An antibody against a Microviridae nonstructural protein

A leucine on a loop, just after a proline and two glycines, marks the site studied here on a nonstructural protein from Microviridae sp. Around it lay hydrophobic strand residues and a loop backbone open to hydrogen bonding. The structures and outcomes below came from a structure prediction model and were not tested by experiment.

Target sequence: MKMKMFSVFDIKAEAFMVPWFMPAQGQAVRAFSDLVEDRNSMVGKHPGDYKLVYIGEFDDSNGEFFPGGLISLGFGTDYVPKAEVMALHKGTA

Starting antibody Fv, heavy and light variable domains: VH: QVQLVQSGAEVKKPGASVKVSCKASGYTEDFAVIHWVRQAPGQGLEWMGETFLNRPGTTYNEKFKGKATMTRDTSTSTAYMELSSLRSEDTAVYYCTIQLVEEDGFAYWGQGTLVTVSS VL: DIVMTQTPLSLSVTPGQPASISCRSSQSLLRIFGVTFLEWYLQKPGQSPKLLIYKASNRFSGVPDRFSGSGSGTDFTLKISRVEAEDVGVYYCFQGNVLTNTFGQGTKLEIK

The two are predicted to dock like this:
């Protein structure tokens, strides 16, 4: 079975973080969104410095890697809850 | 199969604005990225920026920040690029192309939209 | 930003003869699993660009085997082993890394 491989590019370090595998893009997006919302993570502290990237596939049946198109799935700032969260926060403050 | 259909040619006066559309169909991925590429008459291809179709996220070539605004309508799978404060040097063909996670390179292109800016 | 410089900017080739187009990047292009993300496009007269080569050396589906791409680091080459009349147009190299996207300035190929 081919697993999709994702990483986070650290713009300041010009390096990729340790990659991980998900069956689908949506799971990687959710994981990255959670990381952006975690105020204790470096991504959560500096979301504009990090980029979610699809880097390929891994076939767990034979150990083969298939390089992808190195596709950016956006900056951490694209995953910050904005108008809806800000509107709710203002309404309750 | 993937298709990109752009809005028709536009003739504008200097100082006006124009909004070019790019409707994408035939893709199945949750993430699709529309890229905009400019080609002035007799000139080469120039990357302008990118926007997601299915979520927020836009990146501009620095040269076009303030000139171009890229937006989307997820419900219609349509990307838009608005050019403001048009000048004669904005006369060009504007292409959209789509980047998909499952595809390599820009395999699918819109037909191009000629924007002519003349007094 | 990364600048992509193509040479020559124009060439005229007798049908059946080879052609070679060079693309040089201002800095070494990023590699993942030994793969460089360098692409070649052909824009035929009056048409949208078409993908020819991706990942420096892979032919896109339907591209004839007379087209080949090679190179790494800063120097890349597109070769056409035997030019045909349908090959006329403008050839562009393209780099897309995590941070920037850049086309070369184009090489116009004509038939003598």
């Amino acid at each position: 079975m081919k697993m999709k491989m994702f990483s986070v590019f650290d713009i300041k370090a010009e390096a990729f973080m340790v990659p991980w595998f998900m069956p689908a893009q949506g799971q990687a997006v959710r994981a990255f969104s959670d990381l952006v919302e975690d105020r204790n993570s470096m991504v959560g502290k500096h979301p504009g410095d990090y980029k979610l990237v699809y880097i390929g596939e891994f076939d767990d049946s034979n150990g083969e890697f298939f390089p992808g198109g190195l596709i950016s799935l956006g900056f951490g700032t694209d995953y910050v809850p904005k108008a809806e969260v800000m509107a709710l926060h203002k309404g309750t403050a | 199969q993937v298709q990109l259909v752009q809005s028709g040619a536009e003739v504008k006066k200097p100082g006006a604005s124009v909004k070019v559309s790019c409707k994408a169909s035939g893709y199945t991925e949750d993430f699709a990225v529309i890229h905009w590429v400019r080609q002035a008459p007799g000139q080469g291809l120039e990357w302008m920026g990118e926007t997601f179709l299915n979520r927020p996220g836009t990146t501009y070539n620095e040269k076009f920040k303030g000139k171009a605004t890229m937006t989307r309508d997820t419900s219609t799978s349509t990307a838009y690029m608005e050019l403001s404060s048009l000048r004669s040097e904005d006369t060009a063909v504007y292409y959209c192309t789509i980047q998909l996670v499952e595809e390599d390179g820009f395999a699918y292109w819109g037909q191009g939209t000629l924007v002519t800016v003349s007094s | 930003d990364i600048v992509m410089t193509q040479t020559p900017l124009s060439l005229s080739v007798t049908p059946g003869q080879p052609a070679s187009i060079s693309c040089r990047s201002s800095q070494s292009l990023l590699r993942i699993f030994g793969v460089t993300f360098l692409e070649w496009y052909l824009q035929k007269p009056g048409q949208s660009p078409k993908l020819l080569i991706y990942k420096a050396s892979n032919r896109f589906s339907g591209v004839p085997d007379r087209f080949s791409g090679s190179g790494s680091g800063t120097d890349f080459t597109l070769k056409i082993s035997r030019v045909e009349a349908e090959d006329v147009g403008v050839y562009y190299c393209f780099q897309g890394n995590v941070l920037t996207n850049t086309f070369g300035q184009g090489t116009k190929l004509e038939i003598k």

Numbering runs sequentially along each chain. Antibody residues are marked heavy or light; all others belong to the target. Initially, light CDR1 lay against Leu70, Phe16 and Phe65, while the heavy loops covered Gln25, Ile71 and Leu73. Each variant was made from, and compared with, the best design so far, called the reference.

The first variant changed heavy leucine 100 to arginine and light phenylalanine 37 to proline, and came out far behind in the prediction. No reliable pose emerged. Heavy Leu100 had only grazed Ile71, but light Phe37 had covered Gly68, Gly69 and Leu70, a surface proline probably could not span.

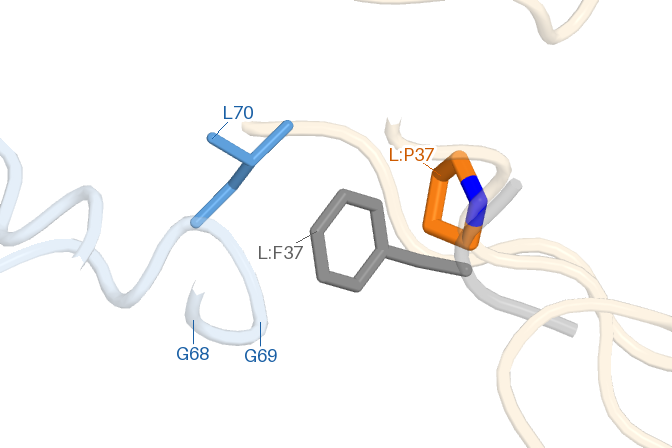
Light phenylalanine 37 to proline beside Gly68, Gly69 and Leu70, with the old side chain gray, the new one orange and target residues blue. Each close-up shows one of several predicted models, with close polar atoms joined by dashes; some don't hold up in repeat predictions, and the text doesn't count them.

Mutating heavy leucine 100 to isoleucine and heavy glutamate 102 to aspartate was expected to hurt. The isoleucine still only brushed Ile71. The aspartate formed a salt bridge with Lys4 but lay near Glu57, whose like charge may have offset the gain.

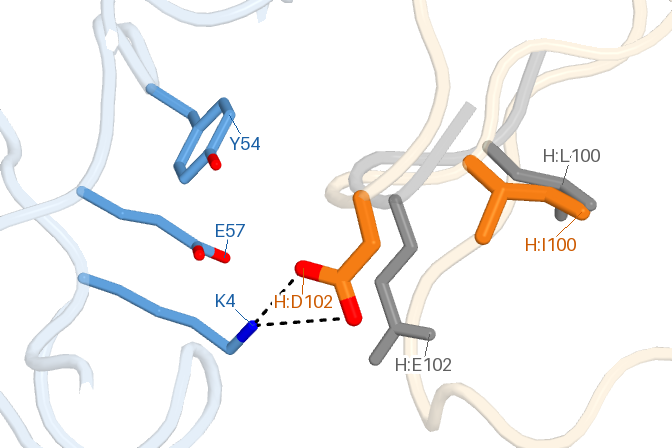
Heavy glutamate 102 to aspartate and heavy leucine 100 to isoleucine, with Lys4, Tyr54 and Glu57.

Heavy valine 33 to leucine was predicted to be neutral. The valine had scarcely reached Ser72 and the leucine made no persistent contact, so this CDR1 position seemed to contribute little.

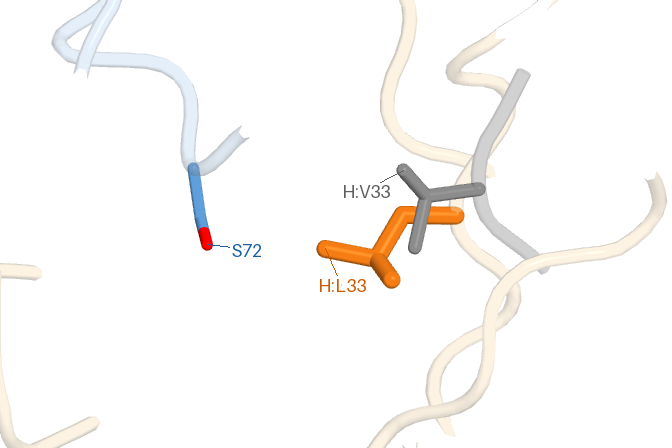
Heavy valine 33 to leucine near Ser72.

A variant combining heavy glutamate 29 to arginine, heavy proline 56 to leucine and light lysine 55 to tyrosine came out behind in the prediction. Its placement was uncertain. Both heavy residues had been peripheral, whereas light Lys55 had hydrogen-bonded to the backbone of Pro67 and Gly68, an arrangement a rigid tyrosine might not reproduce.

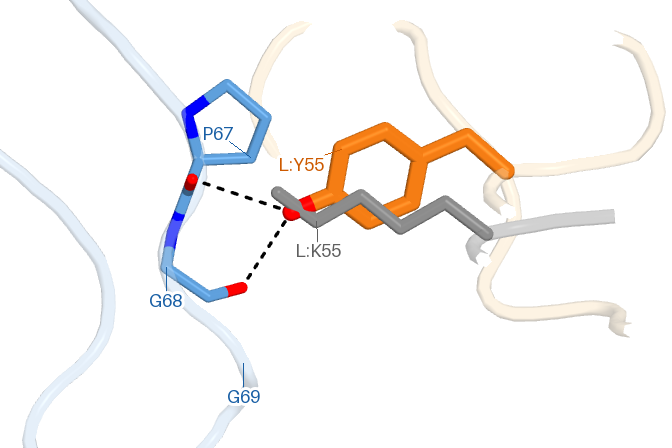
Light lysine 55 to tyrosine beside Pro67, Gly68 and Gly69.

On its own, heavy phenylalanine 31 to valine was expected to reduce affinity. The ring had rested against Gln25, Val29 and Leu73, and without it the model found no dependable pose. Valine was probably too short to bridge that stretch of helix and strand.

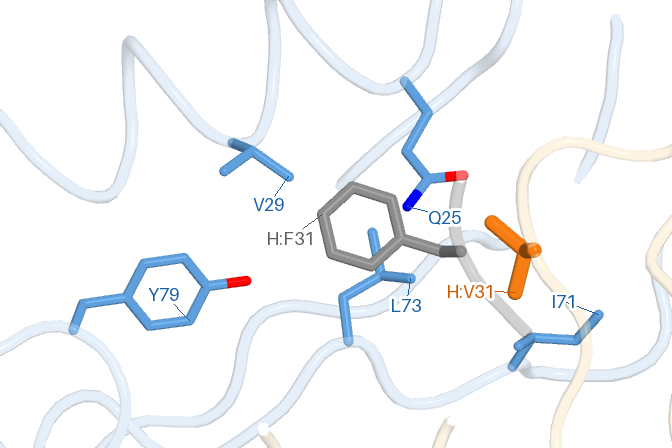
Heavy phenylalanine 31 to valine among Gln25, Val29 and Leu73.

Heavy glycine 57 to isoleucine, heavy glutamine 99 to tyrosine and light phenylalanine 33 to valine were together predicted to be strongly deleterious. The complex could not be placed reliably. Shrinking the ring that lay on Met5 and Phe65 may have left a gap, though added bulk near Asp78 or Ile71 could also have interfered.

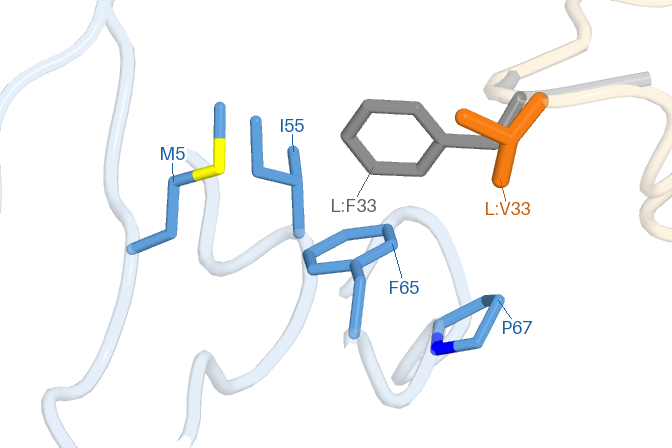
Light phenylalanine 33 to valine with Met5, Ile55 and Phe65.

Changing heavy arginine 55 to tyrosine left the prediction about level. The arginine had lain along Tyr79 and hydrogen-bonded to the Asp78 backbone. The tyrosine leaned on Val29 instead, while heavy Pro56 took up contact with Asp78 and Tyr79, perhaps compensating.

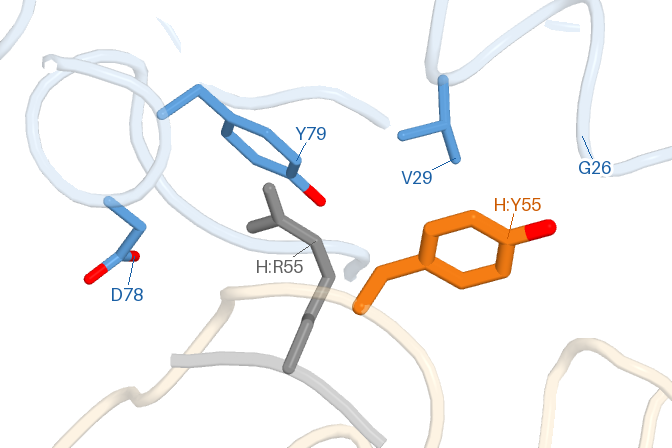
Heavy arginine 55 to tyrosine near Val29, Asp78 and Tyr79.

Heavy aspartate 30 to tyrosine was expected to enhance affinity. Where the aspartate had hardly met Gln25, the tyrosine packed against Val29, and the backbones of heavy Tyr30 and heavy Phe31 hydrogen-bonded to Gln25. A ring plausibly suited this uncharged patch of helix better than a carboxylate. This variant became the reference.

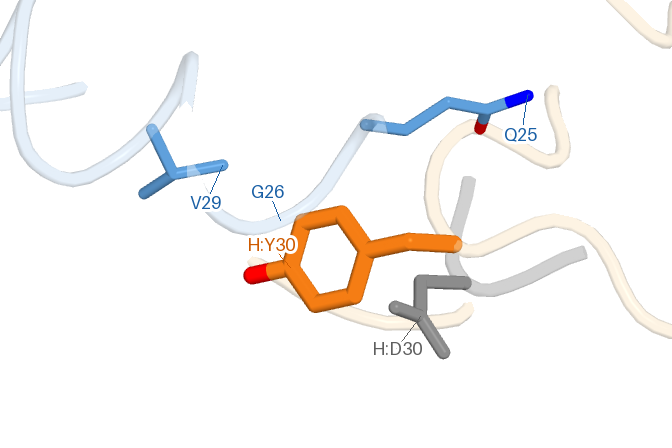
Heavy aspartate 30 to tyrosine beside Gln25, Gly26 and Val29.

With light isoleucine 32 to arginine, light lysine 55 to arginine and light valine 98 to tyrosine, the design fell far behind in the prediction. No trustworthy pose remained. Light Ile32 had nestled against Phe16 and Leu70, and light Val98 among Phe9, Val53 and Leu70. Charge or bulk in these hydrophobic spaces was a likely cause.

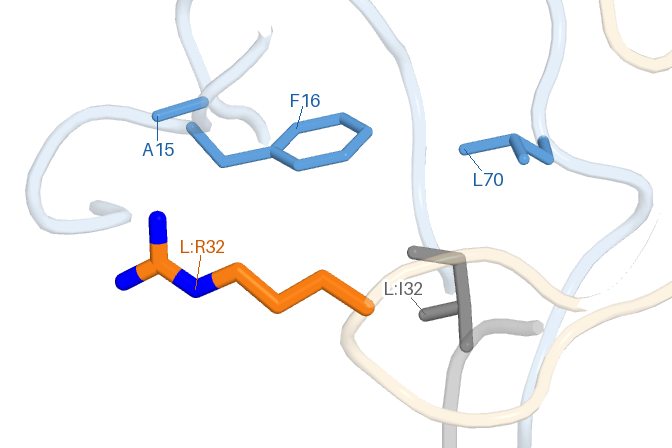
Light isoleucine 32 to arginine near Phe16 and Leu70, with the variant overlaid on the earlier design's pose.

Heavy valine 101 to glutamate, light phenylalanine 37 to tyrosine and light glycine 96 to lysine were jointly expected to help. The glutamate kept contact with Tyr54 and formed a salt bridge with Lys4. The tyrosine still covered Gly69 and Leu70 while hydrogen-bonding to the Gly68 backbone, and the lysine bonded to the Gly69 backbone, which the glycine had not reached. The pose shifted, taking heavy Tyr30 off Val29. The polar pairings offered a plausible explanation, although their separate contributions were unknown. All three mutations entered the reference.

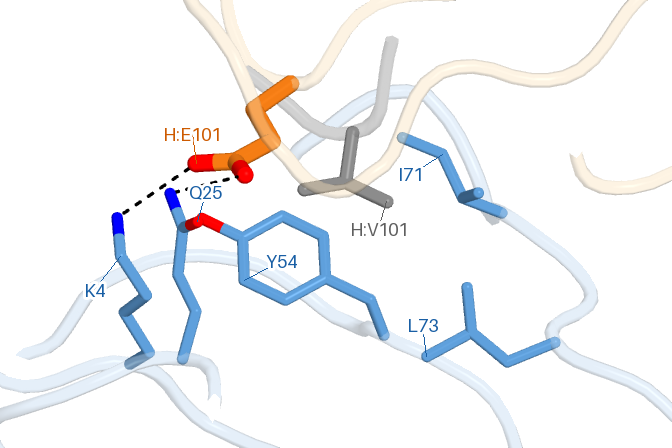
Heavy valine 101 to glutamate with Lys4, Gln25, Tyr54 and Ile71.

The combination of heavy tyrosine 30 to aspartate, heavy threonine 58 to valine and heavy aspartate 104 to leucine was expected to hurt badly. The model settled on no convincing pose. Undoing the earlier tyrosine gain beside Gln25 may have contributed, as may losing the aspartate near Pro67 and Gly69. The threonine had only skirted Phe75 and Asp78.

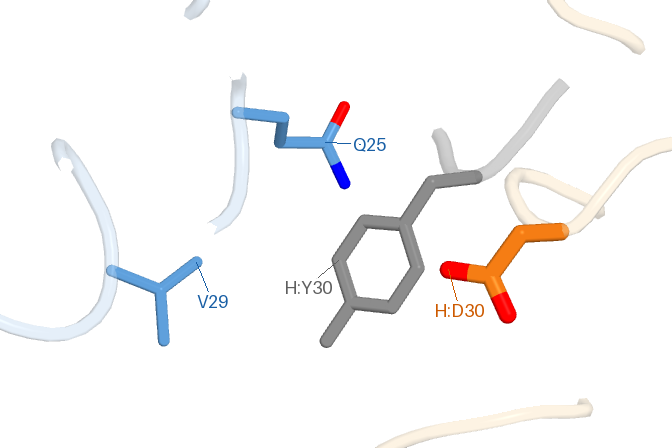
Heavy tyrosine 30 to aspartate near Gln25 and Val29.

Another variant changed heavy phenylalanine 31 to leucine, light phenylalanine 33 to tyrosine and light tyrosine 37 to tryptophan, and was predicted to be highly deleterious. The leucine no longer reached Lys4, Phe6 or Val29, and the new tyrosine lost Ser7, Phe16 and Pro19. Tryptophan still covered the glycine loop but made no hydrogen bond to Gly68, and light Lys96 lost its bond to Gly69. Even conservative replacements apparently loosened the fit when combined.

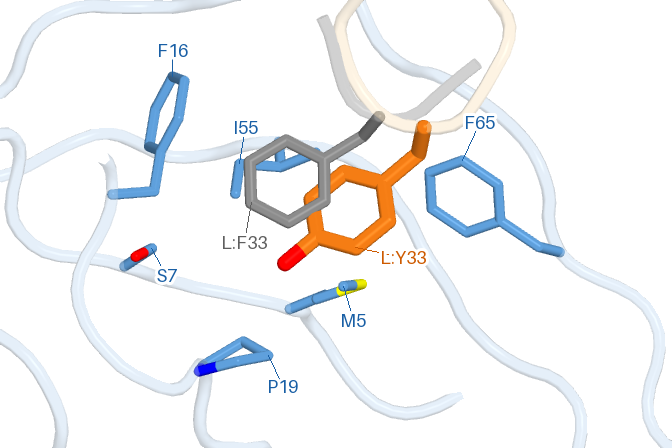
Light phenylalanine 33 to tyrosine among Met5, Phe16, Pro19, Ile55 and Phe65.

Light phenylalanine 33 to methionine with light tyrosine 37 to methionine was expected to reduce affinity sharply. The pose became unreliable. Flexible methionines probably could not replace flat rings in the patch around Met5 and Phe65 and over the glycine loop, and methionine had no hydroxyl to offer Gly68.

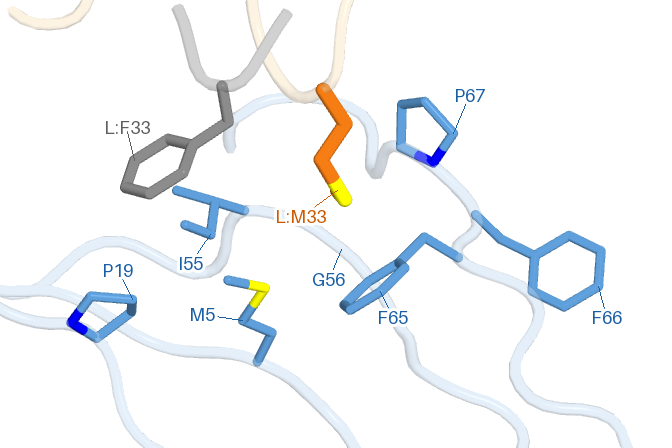
Light phenylalanine 33 to methionine with Met5, Pro19, Ile55 and Phe65.

A variant carrying heavy phenylalanine 52 to leucine and light lysine 55 to arginine came out ahead in the prediction. Leucine preserved the packing against Leu73, and the arginine stayed on Pro67 without the lysine's backbone hydrogen bonds. These local changes did not explain the gain. Elsewhere, heavy Arg55 gained a hydrogen bond to Tyr79 and heavy Glu101 met Ile71, hinting at better seating. Both mutations were carried forward.

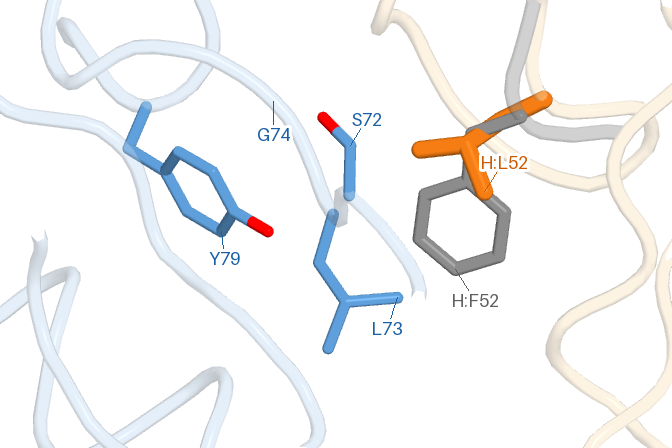
Heavy phenylalanine 52 to leucine beside Ser72, Leu73 and Gly74.

Heavy glutamate 50 to threonine and heavy aspartate 104 to methionine together came out far behind in the prediction. No stable placement was found. The glutamate had been marginal to Ser72, but the aspartate had hydrogen-bonded to the Gly69 backbone. Both hydrophobic replacements of heavy Asp104 accompanied large losses, suggesting a need for polarity, though neither was tried alone.

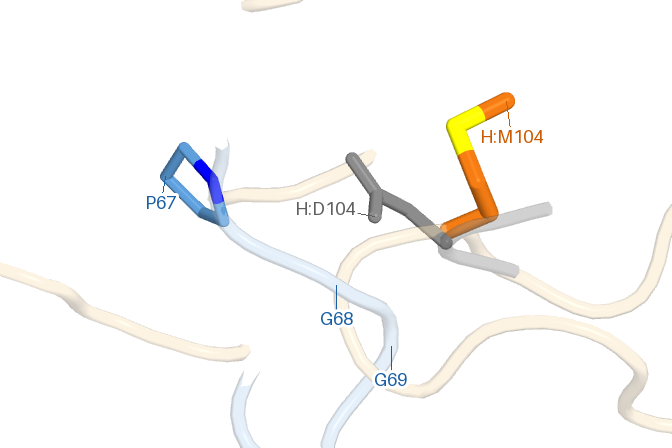
Heavy aspartate 104 to methionine near Pro67, Gly68 and Gly69, with the variant overlaid on the earlier design's pose.

Mutating heavy glycine 57 to leucine, light valine 35 to isoleucine and light leucine 99 to phenylalanine was predicted to be deleterious. Each larger side chain found more surface: the leucine at Leu73 and Asp78, the isoleucine at Phe65, and the phenylalanine at Phe75. However, heavy Arg55 lost its hydrogen bond to Tyr79, and heavy Thr59 lost Lys51 and Phe75. The extra bulk may have displaced more useful contacts.

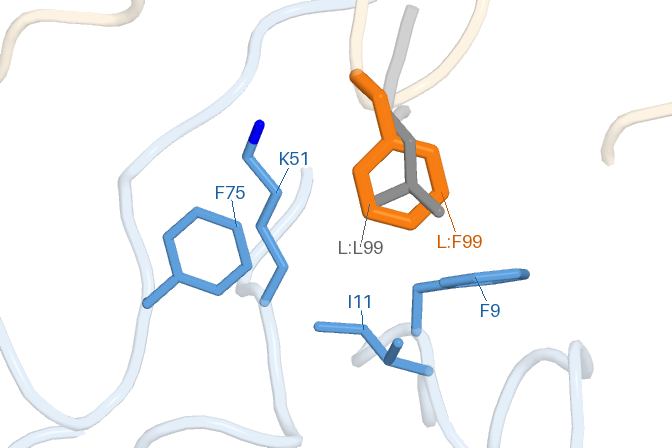
Light leucine 99 to phenylalanine with Phe9, Ile11, Lys51 and Phe75.

The best design therefore carried heavy Tyr30, Leu52 and Glu101 with light Tyr37, Arg55 and Lys96. It came out far ahead of the start in the prediction, with a confidently modelled interface.

Final sequence: VH: QVQLVQSGAEVKKPGASVKVSCKASGYTEYFAVIHWVRQAPGQGLEWMGETLLNRPGTTYNEKFKGKATMTRDTSTSTAYMELSSLRSEDTAVYYCTIQLEEEDGFAYWGQGTLVTVSS VL: DIVMTQTPLSLSVTPGQPASISCRSSQSLLRIFGVTYLEWYLQKPGQSPKLLIYRASNRFSGVPDRFSGSGSGTDFTLKISRVEAEDVGVYYCFQKNVLTNTFGQGTKLEIK

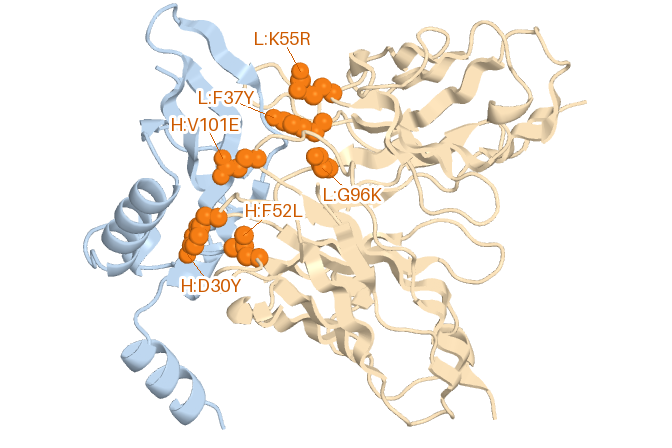
The whole final complex, with the target pale blue, the antibody pale orange and side chains that differ from the start as orange spheres.

For this target, the predictions favored close hydrophobic packing bordered by specific polar partners. The packing came from phenylalanine at heavy 31 against Val29 and Leu73, phenylalanine at light 33 against Met5 and Phe65, and aliphatic residues at light 32, 98 and 99 over Phe9, Ile11, Phe16 and Leu70. The backbone of the glycine loop was met by light Tyr37, light Lys96 and heavy Asp104, while Lys4 paired with heavy Glu101 and Lys51 with heavy Thr59. Tyrosine was preferred to aspartate at heavy 30, whereas heavy 33 and heavy 55 each tolerated a substitution.

The predictions argued against shrinking the key rings, putting charge or bulk into the hydrophobic patch, placing a carboxylate close to Glu57, and trading hydrogen bonds for more surface contact. Of these cautions, only the one concerning heavy Phe31 rested on a mutation tried alone.